Biochemist: The target is a DUF2750 domain-containing protein from Flavobacteriaceae: MFQDFITLKTRHLRFVKTVSDSEIVYGLKSKNGYATSSSTQYEDDVGKPIGMICFWAEKVRAKSCAKDDWKKYKVSEIPLAEFMENWCIGMANDGLLIGTQFDQNLLGHEVEPLDLILELTSELKSIEKDLNFKKFNGIADLEKQVKEINE

The starting design is a 92-residue minibinder: SSSRFFREFEPNFSFTEDFINEILDLFEKARSLAREKGDEDFEEFLREVEEEYREKVEEGLESDDPEEIEEIRRQINILKYWLLRVIKRLEN

Backbone model:
């Protein structure tokens, strides 16, 4: 466990590459919404763990986590464009973190939603892809607006 | 890199009996819940992580390097919140 952060980051980098290629992100959904967890690394202003929603690049990885209190959730597909412009932006506005490639031992990578958008736009550019967004004129526009938030 | 919107937990662990035992109690609770669920592989994983924890505590107690001590405290703080995440998952 204490030496596993390099492995978790490597799994996260594969998440970024895989979803950029497949254009599909997997989550765990019930009738009441998506499964939630808590950060092990980040706290809010009153010392409580930051809330988190988890996502996977592979259906089988997501399904391996649908046990215990999460067994009521089913694997759900999310198009990458919808993930970036609706989920990542919305979660940033809600002050949430994204968990990527969590395993059945509840170990995975935690990332800020806007940082994940920038990782994805960088990967998409490197493989010469663009996406159709409802709110943005391609990945270049999304990237520009996200970078302006950090100015 | 540091976050503009989120703050890393401030570690509150110290190398005293009370704090060391608090984490060991969380391990015992997690193993008991895993056993109740019949998850032998996860129960064994918890035993392995507890062994690593005990080694990290010893490293912290023996260290004269303030930076090493602070990094160990941060890692143990992450471990504590991971145990709380595990316990919450297994209780339901």
């Amino acid at each position: 466990m204490f030496q596993d952060f390099i492995t978790l980051k490597t799994r996260h980098l594969r998440f970024v590459k895989t979803v950029s290629d497949s254009e599909i992100v997997y989550g765990l959904k019930s009738k009441n919404g998506y499964a939630t967890s808590s950060s092990t690394q980040y706290e809010d202003d009153v010392g409580k763990p930051i809330g988190m929603i988890c996502f996977w690049a592979e259906k089988v990885r997501a399904k391996s986590c649908a046990k215990d209190d999460w067994k009521k959730y089913k694997v759900s597909e999310i198009p990458l464009a919808e993930f970036m412009e609706n989920w990542c932006i919305g979660m940033a506005n809600d002050g949430l973190l994204i968990g990527t490639q969590f395993d059945q031992n509840l170990l995975g990578h935690e990332v800020e939603p806007l940082d994940l958008i920038l990782e994805l736009t960088s990967e998409l550019k490197s493989i010469e892809k663009d996406l159709n967004f409802k709110k943005f004129n391609g990945i270049a526009d999304l990237e520009k607006q996200v970078k302006e938030i950090n100015e | 890199s540091s976050s503009r919107f989120f703050r890393e937990f401030e570690p509150n662990f110290s190398f005293t009996e009370d704090f060391i035992n608090e984490i060991l109690d969380l391990f015992e609770k997690a193993r008991s819940l895993a056993r109740e669920k019949g998850d032998e592989d996860f129960e064994e994983f918890l035993r392995e992580v507890e062994e690593e924890y005990r080694e990290k505590v010893e490293e912290g107690l023996e260290s004269d390097d303030p930076e090493e001590i602070e990094e160990i405290r941060r890692q143990i703080n992450i471990l504590k919140y991971w145990l709380l995440r595990v316990i919450k998952r297994l209780e339901n």

Where do they meet?

Structural biologist: The binder's N-terminal loop lays Phe6 and Phe9 around the target's Tyr42. Its second and third helices gather around the target's Met1 and Phe2 and reach the loops bearing Thr40, Asp69 and Leu106. Every structure and binding effect here is computed, not measured.

Biochemist: Would lysine in place of the binder's Glu36 change binding?

Structural biologist: Yes, it is predicted to weaken it. Neither residue at this first-helix position keeps hold of the target, but the nearby binder Asp39 loses its salt bridge to the target's Lys67, so the effect may be indirect. The starting design remains the current lead.

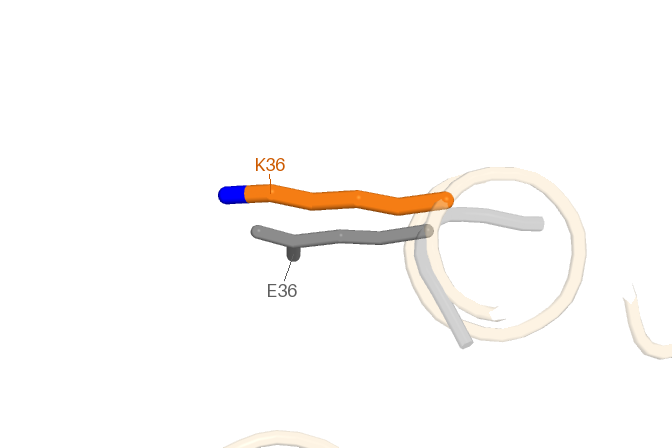
Lysine in place of Glu36, with no target residue near enough to draw; close-ups show old side chains gray, new ones orange and target residues blue. Throughout, dashed lines are the polar contacts of just the one model drawn; only those that persist from model to model count as bonds in the text.

Biochemist: What is your estimate for tyrosine in place of Trp82, in the third helix?

Structural biologist: Stronger binding, by this estimate. Like tryptophan, tyrosine rests against the target's Met1 and Leu107 and hydrogen-bonds to the Asn105 backbone. It also reaches Leu106, which the binder's Arg85 stops leaning on, while the binder's Leu90 gains the target's Asp68. The smaller ring may fit better while still donating a hydrogen bond. This becomes the current lead.

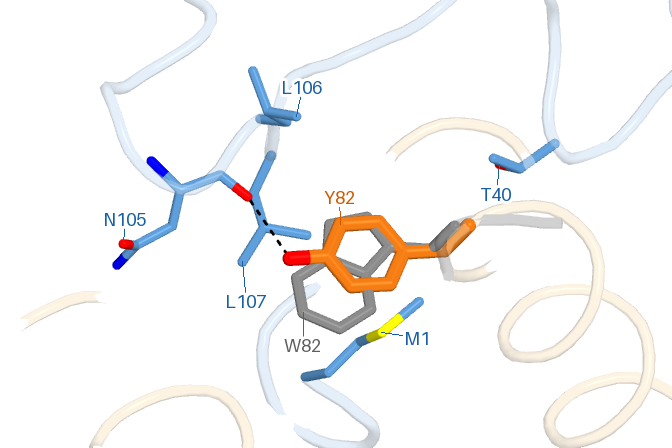
Tyrosine in place of Trp82, with target Met1, Asn105, Leu106 and Leu107.

Biochemist: What would you expect from lysine in place of Glu8, arginine in place of Phe42 and threonine in place of Val49?

Structural biologist: Probably much stronger binding. In the second helix, Phe42 lay against the target's Asn105; arginine instead forms a salt bridge with Asp68 and a hydrogen bond to the Gln104 backbone, despite the like charge of Lys67 nearby. Lys8 and Thr49 keep their predecessors' contacts with the target's Tyr42 and Met1, respectively, and the binder's Phe6 gains Leu96 and Pro113. Arginine plausibly suits this polar patch, but no mutation can be credited separately. All three enter the current lead.

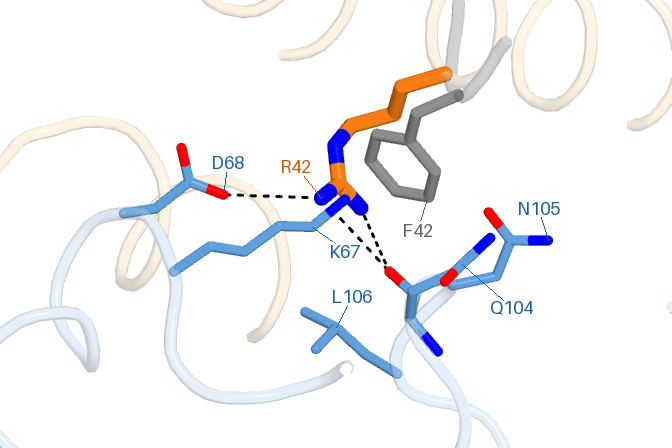
Arginine in place of Phe42, with target Lys67, Asp68 and Gln104.

Biochemist: How should serine in place of Arg4, glutamine in place of Phe6 and proline in place of Glu52 rank against the current lead?

Structural biologist: Far below it, and the prediction cannot place the binder reliably. Arg4 had no lasting contact, but Phe6 sat among the target's Tyr42, Ile50, Leu96 and Leu97, and Glu52 hydrogen-bonded to its Met1 backbone. Glutamine may suit that greasy pocket poorly, and proline may disrupt the second helix.

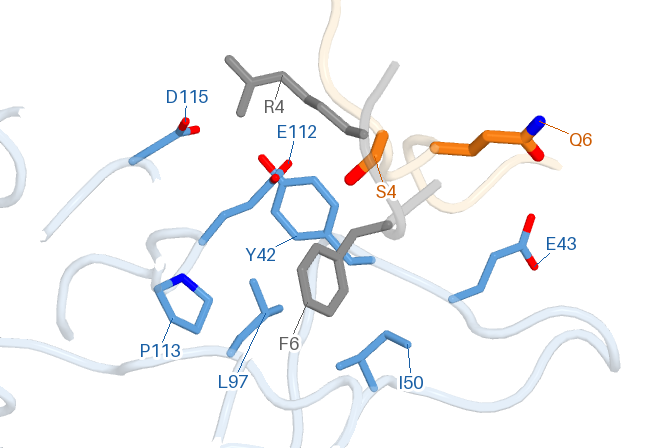
Glutamine in place of Phe6 and serine in place of Arg4, overlaid on the earlier design's pose, with target Tyr42, Ile50, Leu97 and Glu112.

Biochemist: How does a variant with asparagine in place of Pro11, lysine in place of Glu48 and histidine in place of Tyr81 stack up?

Structural biologist: Far behind in predicted binding, so it is dropped. Positions 11 and 48 do not engage the target before or after. Tyr81, in the third helix, spans the target's Thr40 and Pro49, whereas histidine keeps only Thr40. The blame cannot be divided from this variant alone.

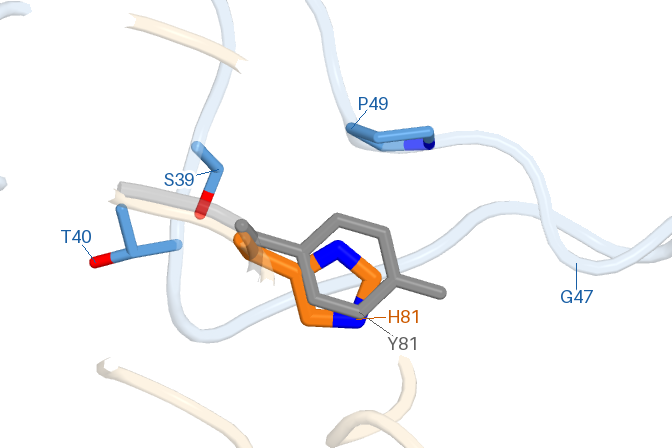
Histidine in place of Tyr81, with target Thr40 and Pro49.

Biochemist: Would aspartate in place of Ser14, arginine in place of Glu58 and histidine in place of Tyr81 alter binding?

Structural biologist: Yes, the modelled binding is weaker, and the current lead stays. Positions 14 and 58 have no regular partner on the target either way. Histidine again misses Pro49, and the binder's Arg7 loses its salt bridge to the target's Glu43.

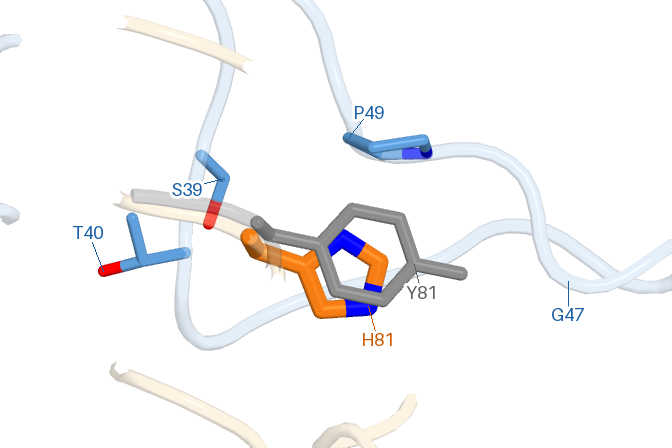
Histidine in place of Tyr81, beside target Ser39, Thr40, Gly47 and Pro49.

Biochemist: Your estimate for arginine in place of Lys56, glutamine in place of Arg89 and isoleucine in place of Leu90?

Structural biologist: They greatly weaken binding, by this estimate. Arg56 still meets the target's Phe2, and Gln89 retains contacts with Asp69, Trp70 and Leu106, but Ile90 only grazes Asp68, which leucine rested against. Losing positive charge beside these aspartates could hurt, though the mutations are not separated.

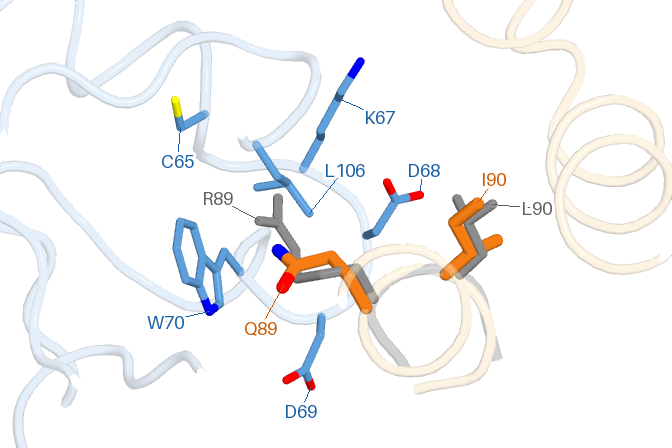
Glutamine in place of Arg89 and isoleucine in place of Leu90, with target Asp68, Asp69, Trp70 and Leu106.

Biochemist: What would you expect from histidine in place of Tyr81 alone?

Structural biologist: Probably much weaker binding. Contact with the target's Pro49 disappears, as in both earlier variants carrying it, suggesting that tyrosine's longer, less polar side chain is needed to cover the proline ring. The contacts do not explain why the loss is milder alongside Asp14 and Arg58.

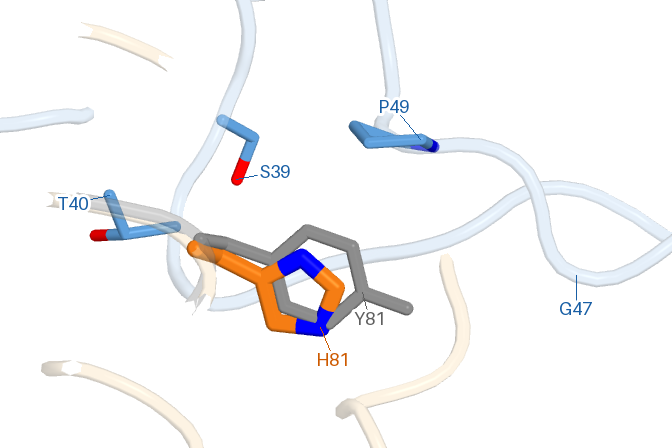
Histidine alone in place of Tyr81, with target Thr40 and Pro49.

Biochemist: Where should aspartate in place of Arg7, histidine in place of Phe45 and proline in place of Lys88 rank?

Structural biologist: Far below the current lead, with no trustworthy predicted placement. Arg7 paired with the target's Glu43, Phe45 covered Asn105 and Leu107, and Lys88 merely brushed Asp69. Charge repulsion, lost hydrophobic cover and a proline in the third helix are all possible causes.

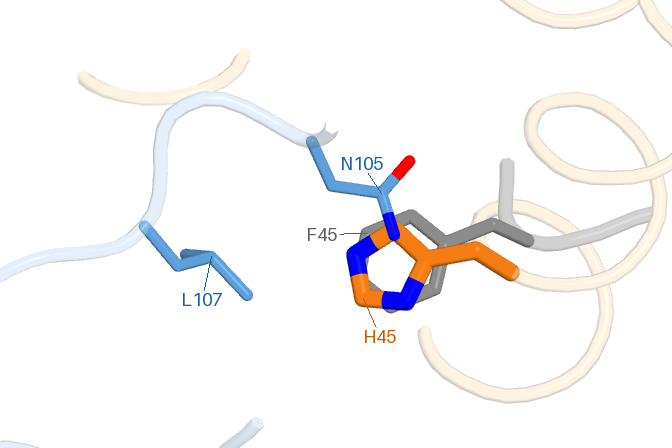
Histidine in place of Phe45, with target Asn105 and Leu107.

Biochemist: How do tryptophan in place of Phe9, tyrosine in place of Glu52 and threonine in place of Ile78 compare with the current lead?

Structural biologist: Far behind, as modelled. Trp9 keeps the backbone hydrogen bond to the target's Gln41 but loses Thr40 and Tyr42. Tyr52 still touches Phe2 but gives up the hydrogen bond to Met1. Ile78, in the third helix, nestled against the target's Phe5, Thr40 and Gln41, whereas threonine makes only glancing contacts. Any of these losses could contribute.

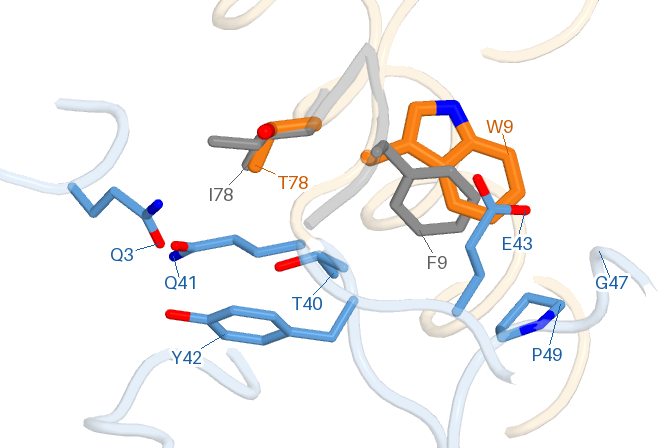
Tryptophan in place of Phe9 and threonine in place of Ile78, with target Thr40, Gln41, Tyr42 and Pro49.

Biochemist: Would serine in place of Ile78 make a difference?

Structural biologist: Yes, weaker binding is predicted. Serine hydrogen-bonds to the target's Thr40 backbone, but that apparently does not repay the loss of isoleucine's nonpolar bulk against Phe5, Thr40 and Gln41. Isoleucine stays.

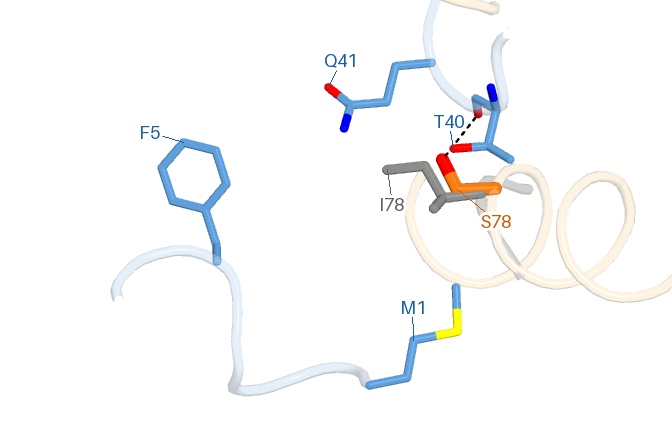
Serine in place of Ile78, with target Phe5, Thr40 and Gln41.

Biochemist: Does aspartate in place of Ser14, by itself, strengthen, weaken or preserve binding?

Structural biologist: It preserves it, by this estimate. Neither side chain at this loop position settles against the target, and the mutation is not carried forward.

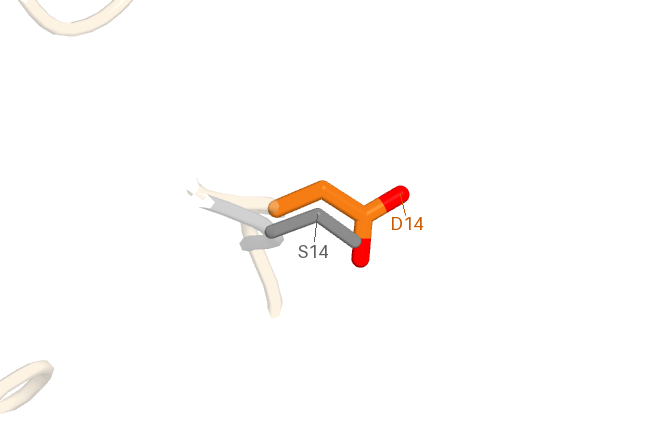
Aspartate in place of Ser14, with no target residue in drawing range.

Biochemist: What might asparagine in place of Pro11 do alone?

Structural biologist: Probably weaken binding. Neither residue holds the target directly, yet the binder's Phe6 loses Pro113, its Ile78 loses Thr40, and its Arg89 loses a backbone hydrogen bond to Asp69. Proline's rigidity may help position the N-terminal loop.

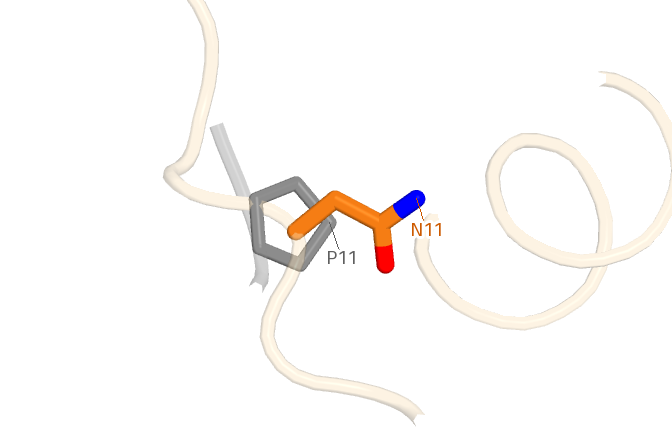
Asparagine in place of Pro11, with no target residue close enough to show.

Biochemist: How should lysine in place of Glu48 rank on its own?

Structural biologist: Far below the current lead in predicted binding. This second-helix position has no persistent target contact with either residue. The binder's Arg7 loses its salt bridge to Glu43, and its Asn92 leaves Asp69, but the contacts do not explain so large a drop.

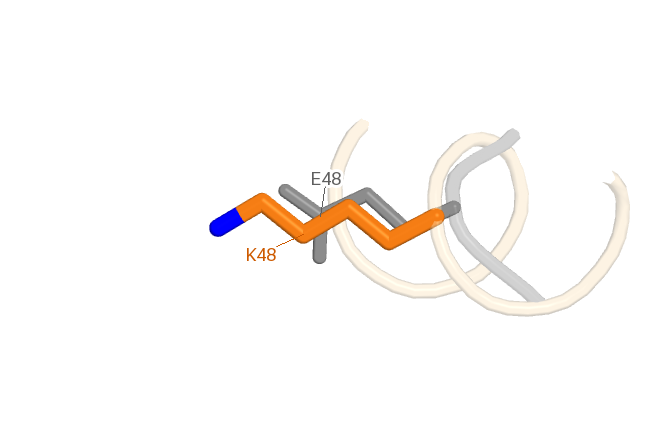
Lysine in place of Glu48, with no target residue nearby to draw.

Biochemist: And how does serine in place of Glu40 stack up?

Structural biologist: Roughly level, as computed, so the current lead stands. Neither residue at this second-helix position engages the target. The binder's Glu52 gains a hydrogen bond to the target's Phe2 backbone, without evident benefit.

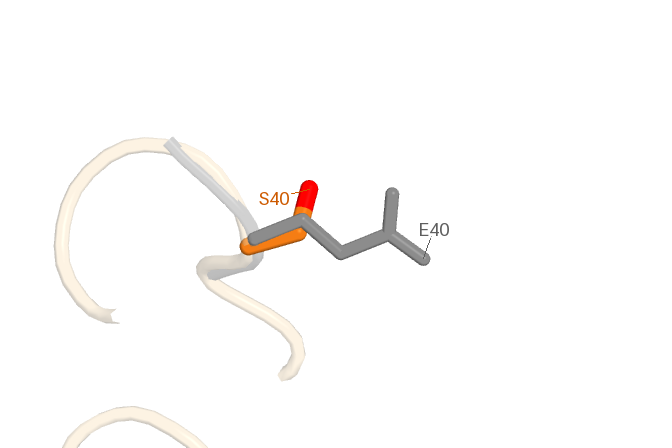
Serine in place of Glu40, with no target residue within drawing distance.

Biochemist: Would valine in place of Lys56, valine in place of Ile78 and glutamine in place of Arg85 change binding?

Structural biologist: Yes, it is predicted to be far weaker. Val56 keeps the target's Phe2, but Val78 loses its Phe5. Arg85, in the third helix, formed a salt bridge with Glu110, hydrogen-bonded to the Ser38 and Leu106 backbones and lay against Phe102; the shorter, neutral glutamine only skims the surface. The binder's own Phe5 also displaces Phe6 against the target's Tyr42 and Ile50. Losing arginine is a plausible cause, but it is not isolated.

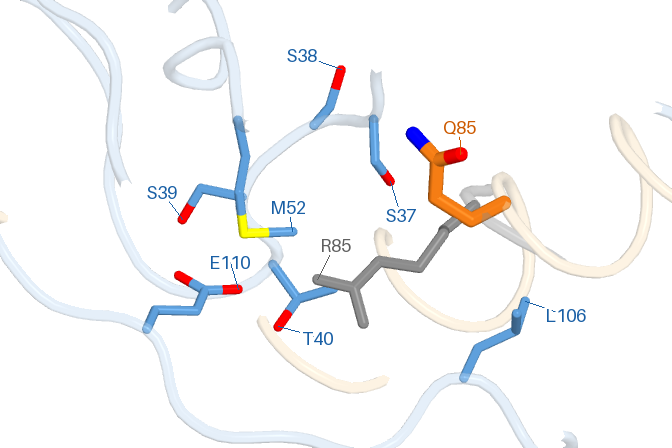
Glutamine in place of Arg85, with target Ser38, Leu106 and Glu110.

Biochemist: Which design is best overall?

Structural biologist: The one carrying Lys8, Arg42, Thr49 and Tyr82, with a confidently modelled interface and far stronger predicted binding than the start: SSSRFFRKFEPNFSFTEDFINEILDLFEKARSLAREKGDEDREEFLRETEEEYREKVEEGLESDDPEEIEEIRRQINILKYYLLRVIKRLEN

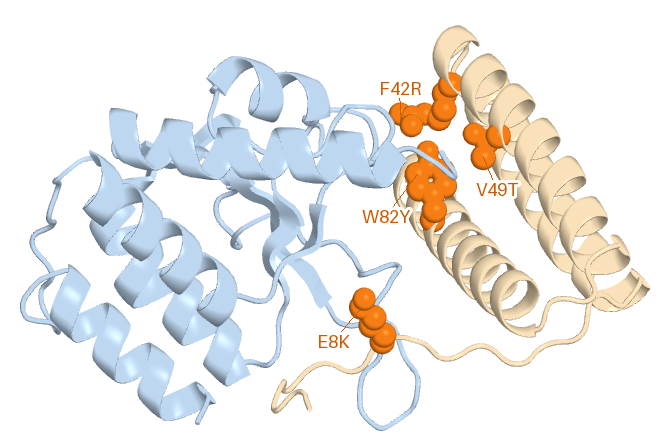
The final complex, with the target pale blue, the binder pale orange and side chains that differ from the start as orange spheres.

Biochemist: What does this target want from a binder?

Structural biologist: The predictions favor tyrosine at binder position 81 over the target's Pro49, tyrosine at 82 beside Met1, Leu106 and Leu107, and isoleucine's nonpolar bulk at 78. Less certainly, since these changed only in combinations, they favor phenylalanines at 6 and 9 around the target's Tyr42 and at 45 against Leu107, Glu52 at the target's N-terminus, and arginines at 7, 42, 85 and 89 near its acidic residues.

They disfavor histidine at 81, small polar residues at 78 and, tentatively, prolines in the helices. Away from the contacts, Asp14 and Ser40 are tolerated, but replacing Pro11 with asparagine, or Glu36 or Glu48 with lysine, is predicted to cost binding.